Editing a nanobody against a DUF5675 domain-containing protein

Target, a DUF5675 domain-containing protein from Desulfovibrionaceae: MRKVELIRVESTDESTLGALLVDGKSICWTLEEPWRDNQQNISCIPVGRYPIKLEYSPSRRCELWTVKDVPGRSYVRIHKGNTVDDTEGCPITGTKPGYLEGKRAVLGSREAFKVFMDAMGGSSEGVIEISYSSAKKS

Starting nanobody, numbered sequentially along its chain: QLQLVESGGGLVQAGGSLRLSCTASGSPDRMGWFRQGPGKEREFVASIALRKGRTYYVDSVKGRFTISRDNAKNTLYLQMNSLKSEDTAVYYCAARPPFDYDYYSHWGKGTRVTVSS

Structure prediction before any mutation:
Amino acid sequence: MRKVELIRVESTDESTLGALLVDGKSICWTLEEPWRDNQQNISCIPVGRYPIKLEYSPSRRCELWTVKDVPGRSYVRIHKGNTVDDTEGCPITGTKPGYLEGKRAVLGSREAFKVFMDAMGGSSEGVIEISYSSAKKS
Amino acid sequence: QLQLVESGGGLVQAGGSLRLSCTASGSPDRMGWFRQGPGKEREFVASIALRKGRTYYVDSVKGRFTISRDNAKNTLYLQMNSLKSEDTAVYYCAARPPFDYDYYSHWGKGTRVTVSS
Repeated sequence: MRKVELIRVESTDESTLGALLVDGKSICWTLEEPWRDNQQNISCIPVGRYPIKLEYSPSRRCELWTVKDVPGRSYVRIHKGNTVDDTEGCPITGTKPGYLEGKRAVLGSREAFKVFMDAMGGSSEGVIEISYSSAKKS
Repeated sequence: QLQLVESGGGLVQAGGSLRLSCTASGSPDRMGWFRQGPGKEREFVASIALRKGRTYYVDSVKGRFTISRDNAKNTLYLQMNSLKSEDTAVYYCAARPPFDYDYYSHWGKGTRVTVSS
């Protein structure tokens, strides 16, 4: 059973940037949509602790880690992408934060996704904890 | 295979308007317009994320240029109003295929826009 942490470190009206850890090790960055009251397709999901399971995605023709038991949401999956236009409420992976076309982005998404999938290897189940970083943390 | 064909460039007086078109032969998930002025690097102008329909513009064209699409014709448009001499450039259509998240990988050959004062 894998232990995933998604720690949101930058939240704006346009996007949410986070750090992703697997079993206590820093793995990559994430980008999510801004908080929009948990609305389907346009909001990141609420903070909390959720089951996460490896499930096949017909549209992407591959297995993706899917966040389970999110109130009012389905198919919240960790996948590749660069900007919020590449997701409908899902976290997307990158090797570093940046900007594309004047928008906040994560870069190197293919590489980061591979590192994440490798770190999650050997299991099909886990727990993800989603939180915001403290304003007072150093 | 994703192919892009631009049209609509030409000579226009400052303050005038042009509409550029770009027809795609595939199913990109993002399309955009870039331009390269004389002696300058290629710069971003406008883009549209085709799944969500969100549009983006460089600040210098906001309020003057409008990007749009016609899904039935698989065609991207750039309506350019209130043209200025600094808009003189070769305009390129660019596209990102689905699941190719490392930048625009497909480019048209460009269409020339000349704005005379």

All structures and binding changes described here were predicted by computation, not observed in experiments.

Design 1. Binding to the target after the binder edit K to G at position 52 was predicted to be reduced. K52 had formed a salt bridge with target E33, hydrogen-bonded to the backbone of target V84 and T87, and rested against target D85. Glycine has no side chain to reach these oxygen atoms, which probably explained the loss, although the variant could not be placed reliably. The starting design was kept.

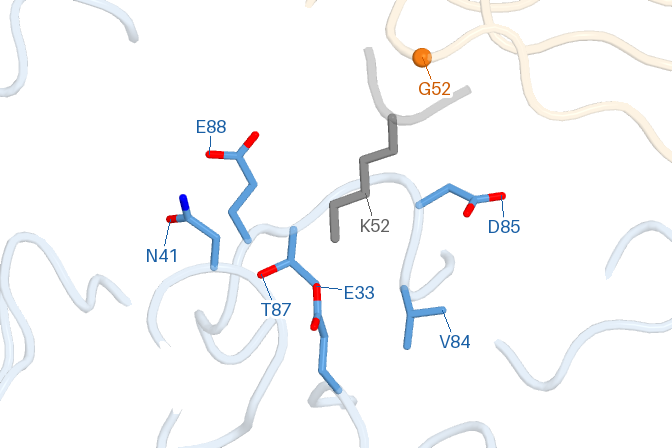
K to G at position 52 near target E33, V84, D85 and T87, with the old side chain gray, the new residue orange and target residues blue. Throughout, dashed lines are the polar contacts of just the one model drawn; a bond that most other predictions lack is treated as absent in the text.

Design 2. With F to E at position 99, the binder's predicted hold on the target tightened. F99 had simply lain against target R60. Glutamate formed salt bridges with target R60 and K80, plus a backbone hydrogen bond to target R110, so an acid appeared to suit this basic patch better than a ring. Binder Y56 and D102 also gained hydrogen bonds to target K103 and N82, respectively, while binder Y101 traded contact with target D86 for N82. E99 was carried forward.

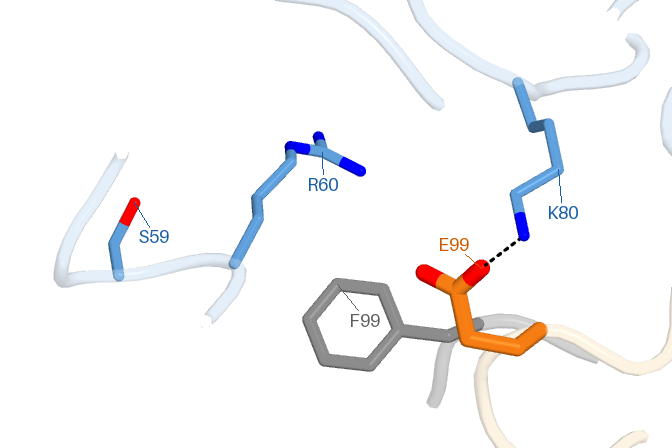
F to E at position 99, with target S59, R60 and K80.

Design 3. Once R to E at position 30, G to N at position 53 and T to I at position 55 were introduced, the modelled interaction weakened greatly. Binder R30 had formed salt bridges with target D85 and E101, whereas the other two positions had no lasting contact. No dependable structure emerged, and this design alone could not separate the charge reversal from effects on the binder's own shape. The edits were dropped.

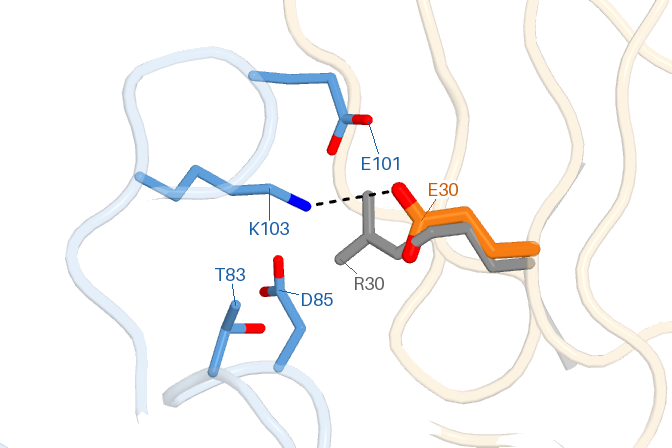
R to E at position 30, with target T83, D85, E101 and K103.

Design 4. In the computational screen, S to G at position 47 was predicted to weaken binding greatly. The serine's hydrogen bond to target E101 disappeared, as did the hydrogen bond from binder Y56 to target K103 and the contact of binder D102 with target L107. New contacts from binder R30 and Y101 to target D86 evidently did not compensate. Glycine adds backbone freedom and may have unsettled the wider binding surface. S47 stayed.

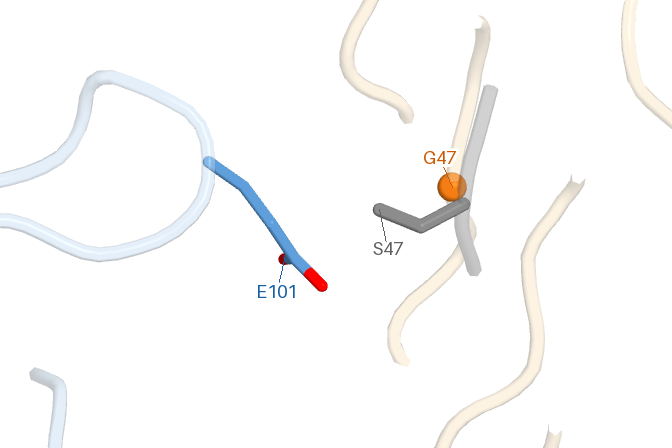
S to G at position 47, with target E101.

Design 5. When K to S at position 52, Y to L at position 101 and D to I at position 102 were introduced into the best design so far, predicted binding was much weakened. Binder Y101 had lain against target K80, G81, N82 and S109. Binder D102 had touched target L107 and hydrogen-bonded to target N82 and the G108 backbone. Leucine lacks the flat ring, isoleucine the polar tip and serine the lysine's charge, so any of them might have mattered. The complex was uncertain, and nothing was kept.

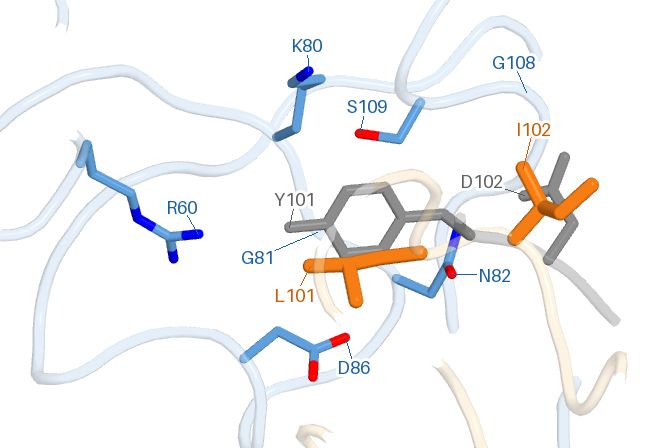
Y to L at position 101 and D to I at position 102, with target K80, G81, N82, G108 and S109.

Design 6. Predicted binding after S to I at position 47, Y to F at position 56 and Y to H at position 101 was sharply reduced. Binder Y56 had both touched and hydrogen-bonded to target D85 and K103. The edits removed its hydroxyl and that of binder S47, and shrank the ring at position 101. Lost hydrogen bonds were a plausible cause, but no trustworthy structure supported this. The edits were discarded.

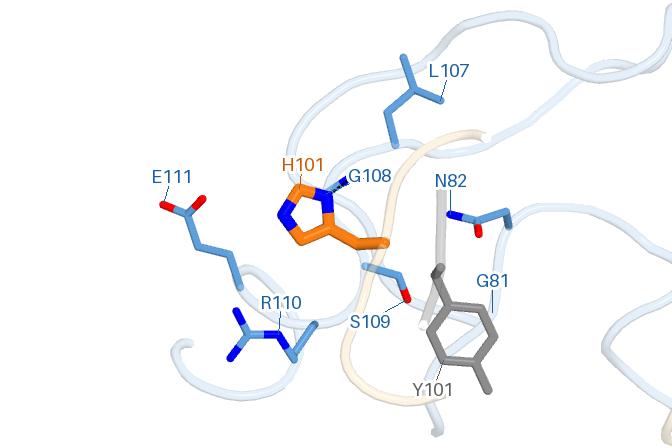
Y to H at position 101, with target G81, N82, S109 and R110.

Design 7. With A to N at position 49, P to A at position 97 and E to G at position 99, the binder's computed hold loosened greatly. Binder A49 had sat against target D85, where asparagine might have been too large, and glycine could not keep the salt bridges of binder E99. Binder P97 had no stable contact but may have stiffened its loop. The variant's placement was unresolved, and it was set aside.

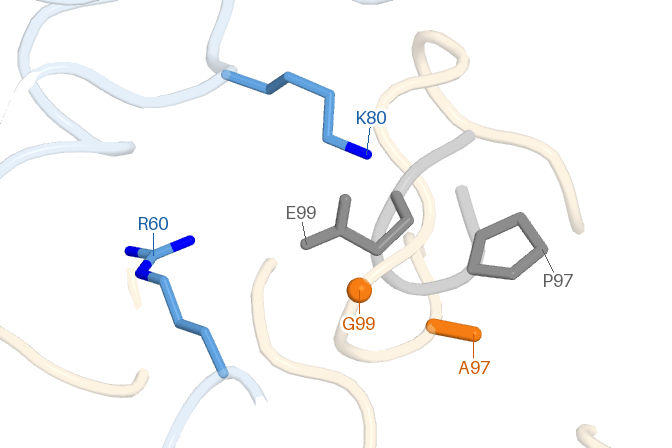
E to G at position 99 and P to A at position 97, with target R60 and K80.

Design 8. Once P to V at position 28, R to E at position 30 and S to R at position 105 were introduced, the predicted interaction strengthened greatly. Position 30 exchanged salt bridges with target D85 and E101 for one with target K103, despite now lying near the like charge of E101. Binder F34 gained contact with target E101, and binder Y101 with target R110, while binder R54 no longer sat close to the positive target K103. The hydrogen bonds from binder S47 to target E101 and from binder Y56 to target K103 were lost, so neither seemed indispensable. Positions 28 and 105 had no steady contact before or after, leaving any contribution from them unexplained. All three edits were carried forward.

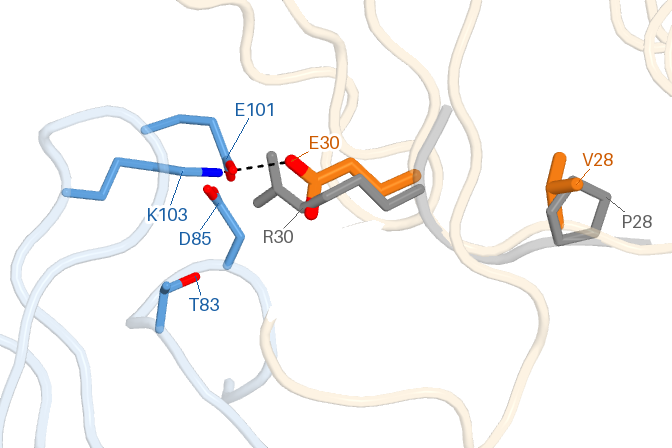
R to E at position 30 and P to V at position 28, with target T83, D85, E101 and K103.

Design 9. In the screen, R to N at position 54, R to W at position 96 and D to N at position 102 were together predicted to weaken binding severely. Binder R54 had formed a salt bridge with target D85, and binder R96 with target E101. Neutral replacements could preserve neither, and asparagine may also have altered the hydrogen bonding at position 102. The new contacts could not be established, and the edits were dropped.

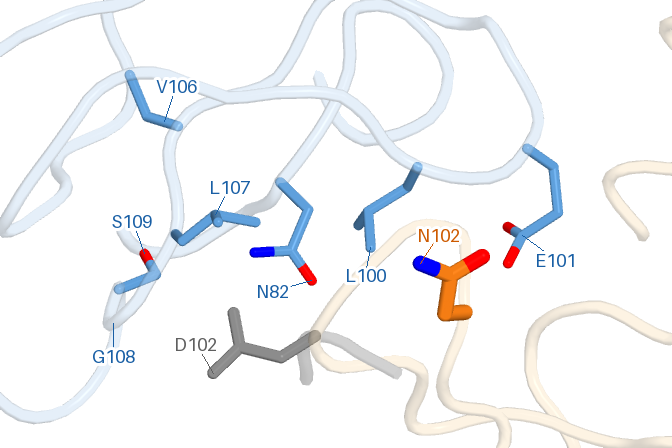
D to N at position 102, overlaid on the earlier design's pose, with target N82, L107 and G108.

Design 10. When A to N at position 49, Y to F at position 101 and D to F at position 102 entered the best design so far, modelled binding was far weaker. Phenylalanine retained a ring at position 101, but at position 102 it put nonpolar bulk in place of a hydrogen-bonding partner for target N82 and G108. Crowding beside target D85 by binder N49 was another possibility. No convincing complex was found, and no edit was retained.

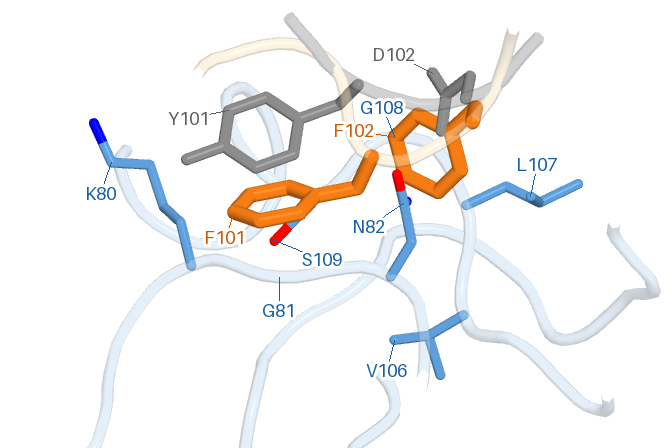
Y to F at position 101 and D to F at position 102, overlaid on the earlier design's pose, with target K80, N82, L107 and G108.

Design 11. Computed binding after S to W at position 47, R to E at position 54 and D to M at position 100 was greatly reduced. Binder S47 and D100 had only grazed target K103 and R110, respectively. Glutamate at position 54 would be expected to repel the arginine's former partner, target D85, and tryptophan may not have fitted at position 47. Without a reliable structure, both remained inferences. The edits were discarded.

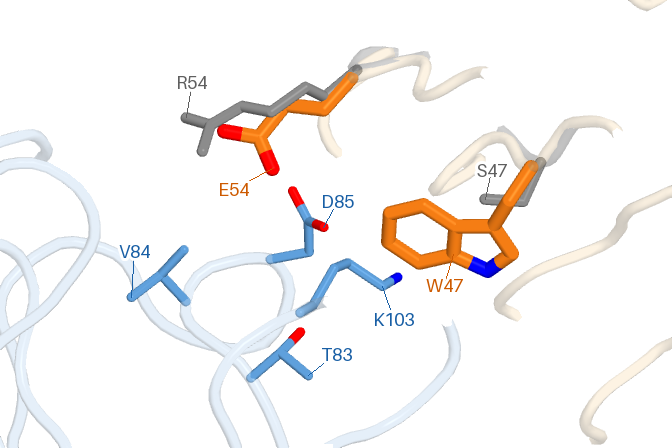
R to E at position 54 and S to W at position 47, overlaid on the earlier design's pose, with target D85 and K103.

Design 12. With K to R at position 52, Y to R at position 56 and D to T at position 100, the predicted hold loosened drastically. Arginine preserved the charge at position 52, but its broad tip might not have matched the backbone of target V84 and T87. Position 56 also lost the ring that had lain on target D85 and K103. The binder could not be positioned with confidence, so the cause stayed open. Nothing was carried forward.

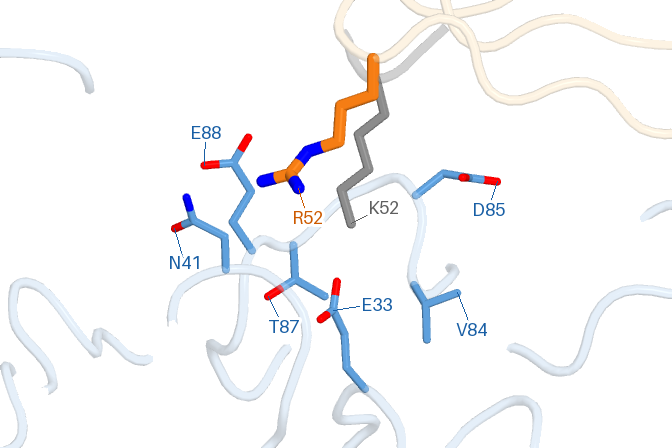
K to R at position 52, overlaid on the earlier design's pose, with target E33, V84, D85 and T87.

Design 13. Once T to I at position 55 was introduced, the modelled interaction persisted essentially unaltered. Neither side chain engaged the target consistently, and T55 was kept. Since binder E30 had been accommodated in design 8, suspicion for the loss in design 3 fell on G to N at position 53, although that edit was not isolated and the surrounding sequences differed.

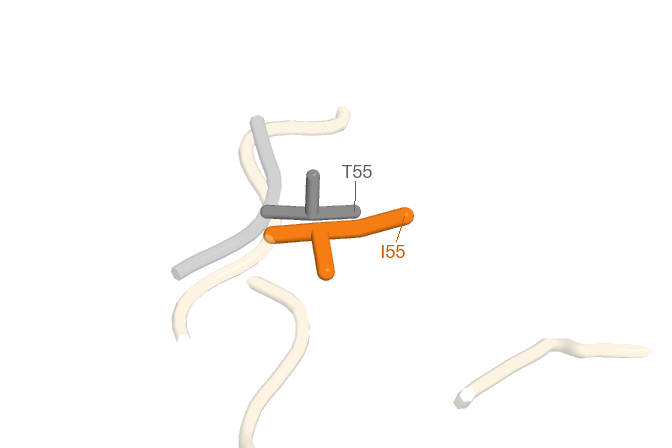
T to I at position 55, with no target residue near enough to be drawn.

Design 14. In the screen, A to N at position 49, E to G at position 99 and D to S at position 102 were predicted to make binding much weaker. Glycine could not maintain the salt bridge to target K80, and serine may have been too short to link target N82 and G108. Binder N49 had also accompanied large losses in designs 7 and 10, but always with other edits. The complex was poorly defined, and the edits were dropped.

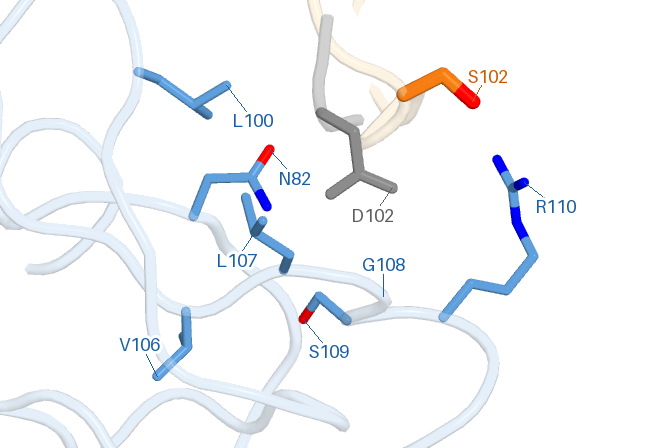
D to S at position 102, overlaid on the earlier design's pose, with target N82, L107 and G108.

Design 15. When E to R at position 30 was introduced into the best design so far, predicted binding was weakened. Arginine recovered its salt bridges with target D85 and E101, and binder S47 and E99 regained their bonds to target E101 and R60. However, the bridge to target K103 vanished, along with packing by binder F34, R54 and Y101 against target E101, D85 and R110, respectively. This single edit showed that glutamate itself helped in this setting, perhaps by letting the surfaces settle together. E30 stayed.

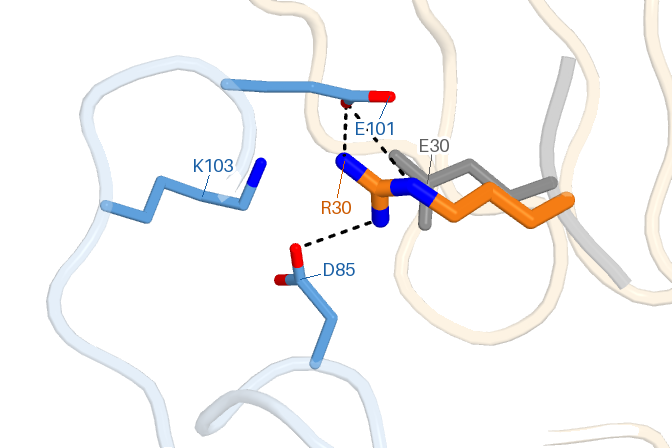
E to R at position 30, with target D85, E101 and K103.

Design 16. Predicted binding after R to L at position 51, Y to S at position 56 and Y to F at position 101 was heavily reduced. Binder R51 had lain near target R60, so leucine might have relieved some repulsion. Any such benefit was outweighed, possibly by losing the ring at position 56 or the hydroxyl at position 101. The structure was too uncertain to decide, and the variant was set aside.

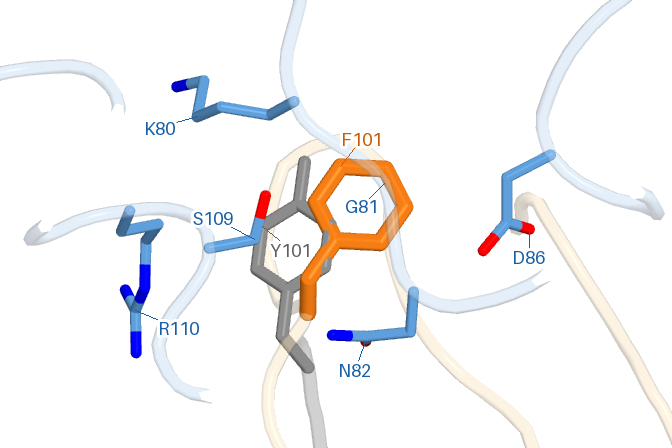
Y to F at position 101, with target K80, G81, N82 and R110.

Design 17. With V to T at position 28, E to R at position 30 and E to F at position 99, the binder's modelled hold loosened. Binder R30 and F99 resumed contacts with target D85 and E101 and with target R60, respectively, while position 28 still had no steady partner. Binder R51 gained a salt bridge with target E88, but the bridges to target K103 and K80 were lost, as was some packing by binder F34, R54 and Y101. This agreed with the preference for glutamate in designs 2 and 15. The edits were dropped.

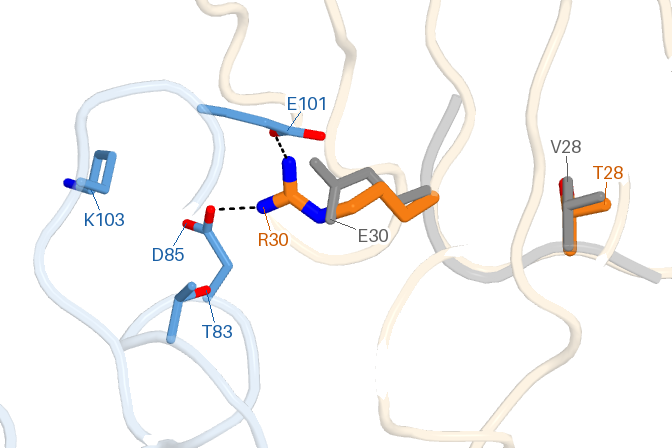
E to R at position 30 and V to T at position 28, with target T83, D85, E101 and K103.

The best design overall was design 8: QLQLVESGGGLVQAGGSLRLSCTASGSVDEMGWFRQGPGKEREFVASIALRKGRTYYVDSVKGRFTISRDNAKNTLYLQMNSLKSEDTAVYYCAARPPEDYDYYRHWGKGTRVTVSS

It carried P to V at position 28, R to E at position 30, F to E at position 99 and S to R at position 105. It was predicted to bind far better than the start, with moderate confidence in its modelled interface.

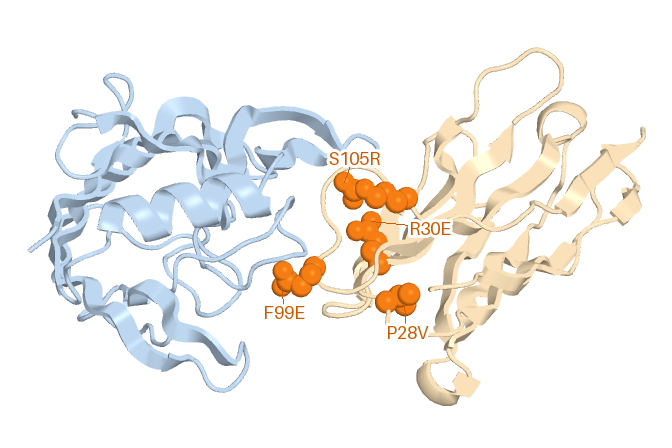
The whole final complex, with the target pale blue, the binder pale orange and side chains that differ from the start as orange spheres.

The predictions favored a binder that answered both charges on this target. The clearest evidence, from single edits, supported glutamate at binder position 30 facing target K103, glutamate at 99 facing target K80, lysine at 52 reaching target E33 and nearby backbone, and serine over glycine at 47.

Contacts and combined edits suggested the rest less firmly. Target D85 was met by the binder's small A49, positive R54 and aromatic Y56, and target E101 by binder R96 and the rings of binder F34, F44 and Y104. The region around target N82 appeared to favor tyrosine at binder position 101 and a hydrogen-bonding aspartate at 102. The predictions argued against glycine at 47 or 52, a return to arginine at 30 or phenylalanine at 99, and replacing several of these contact residues at once.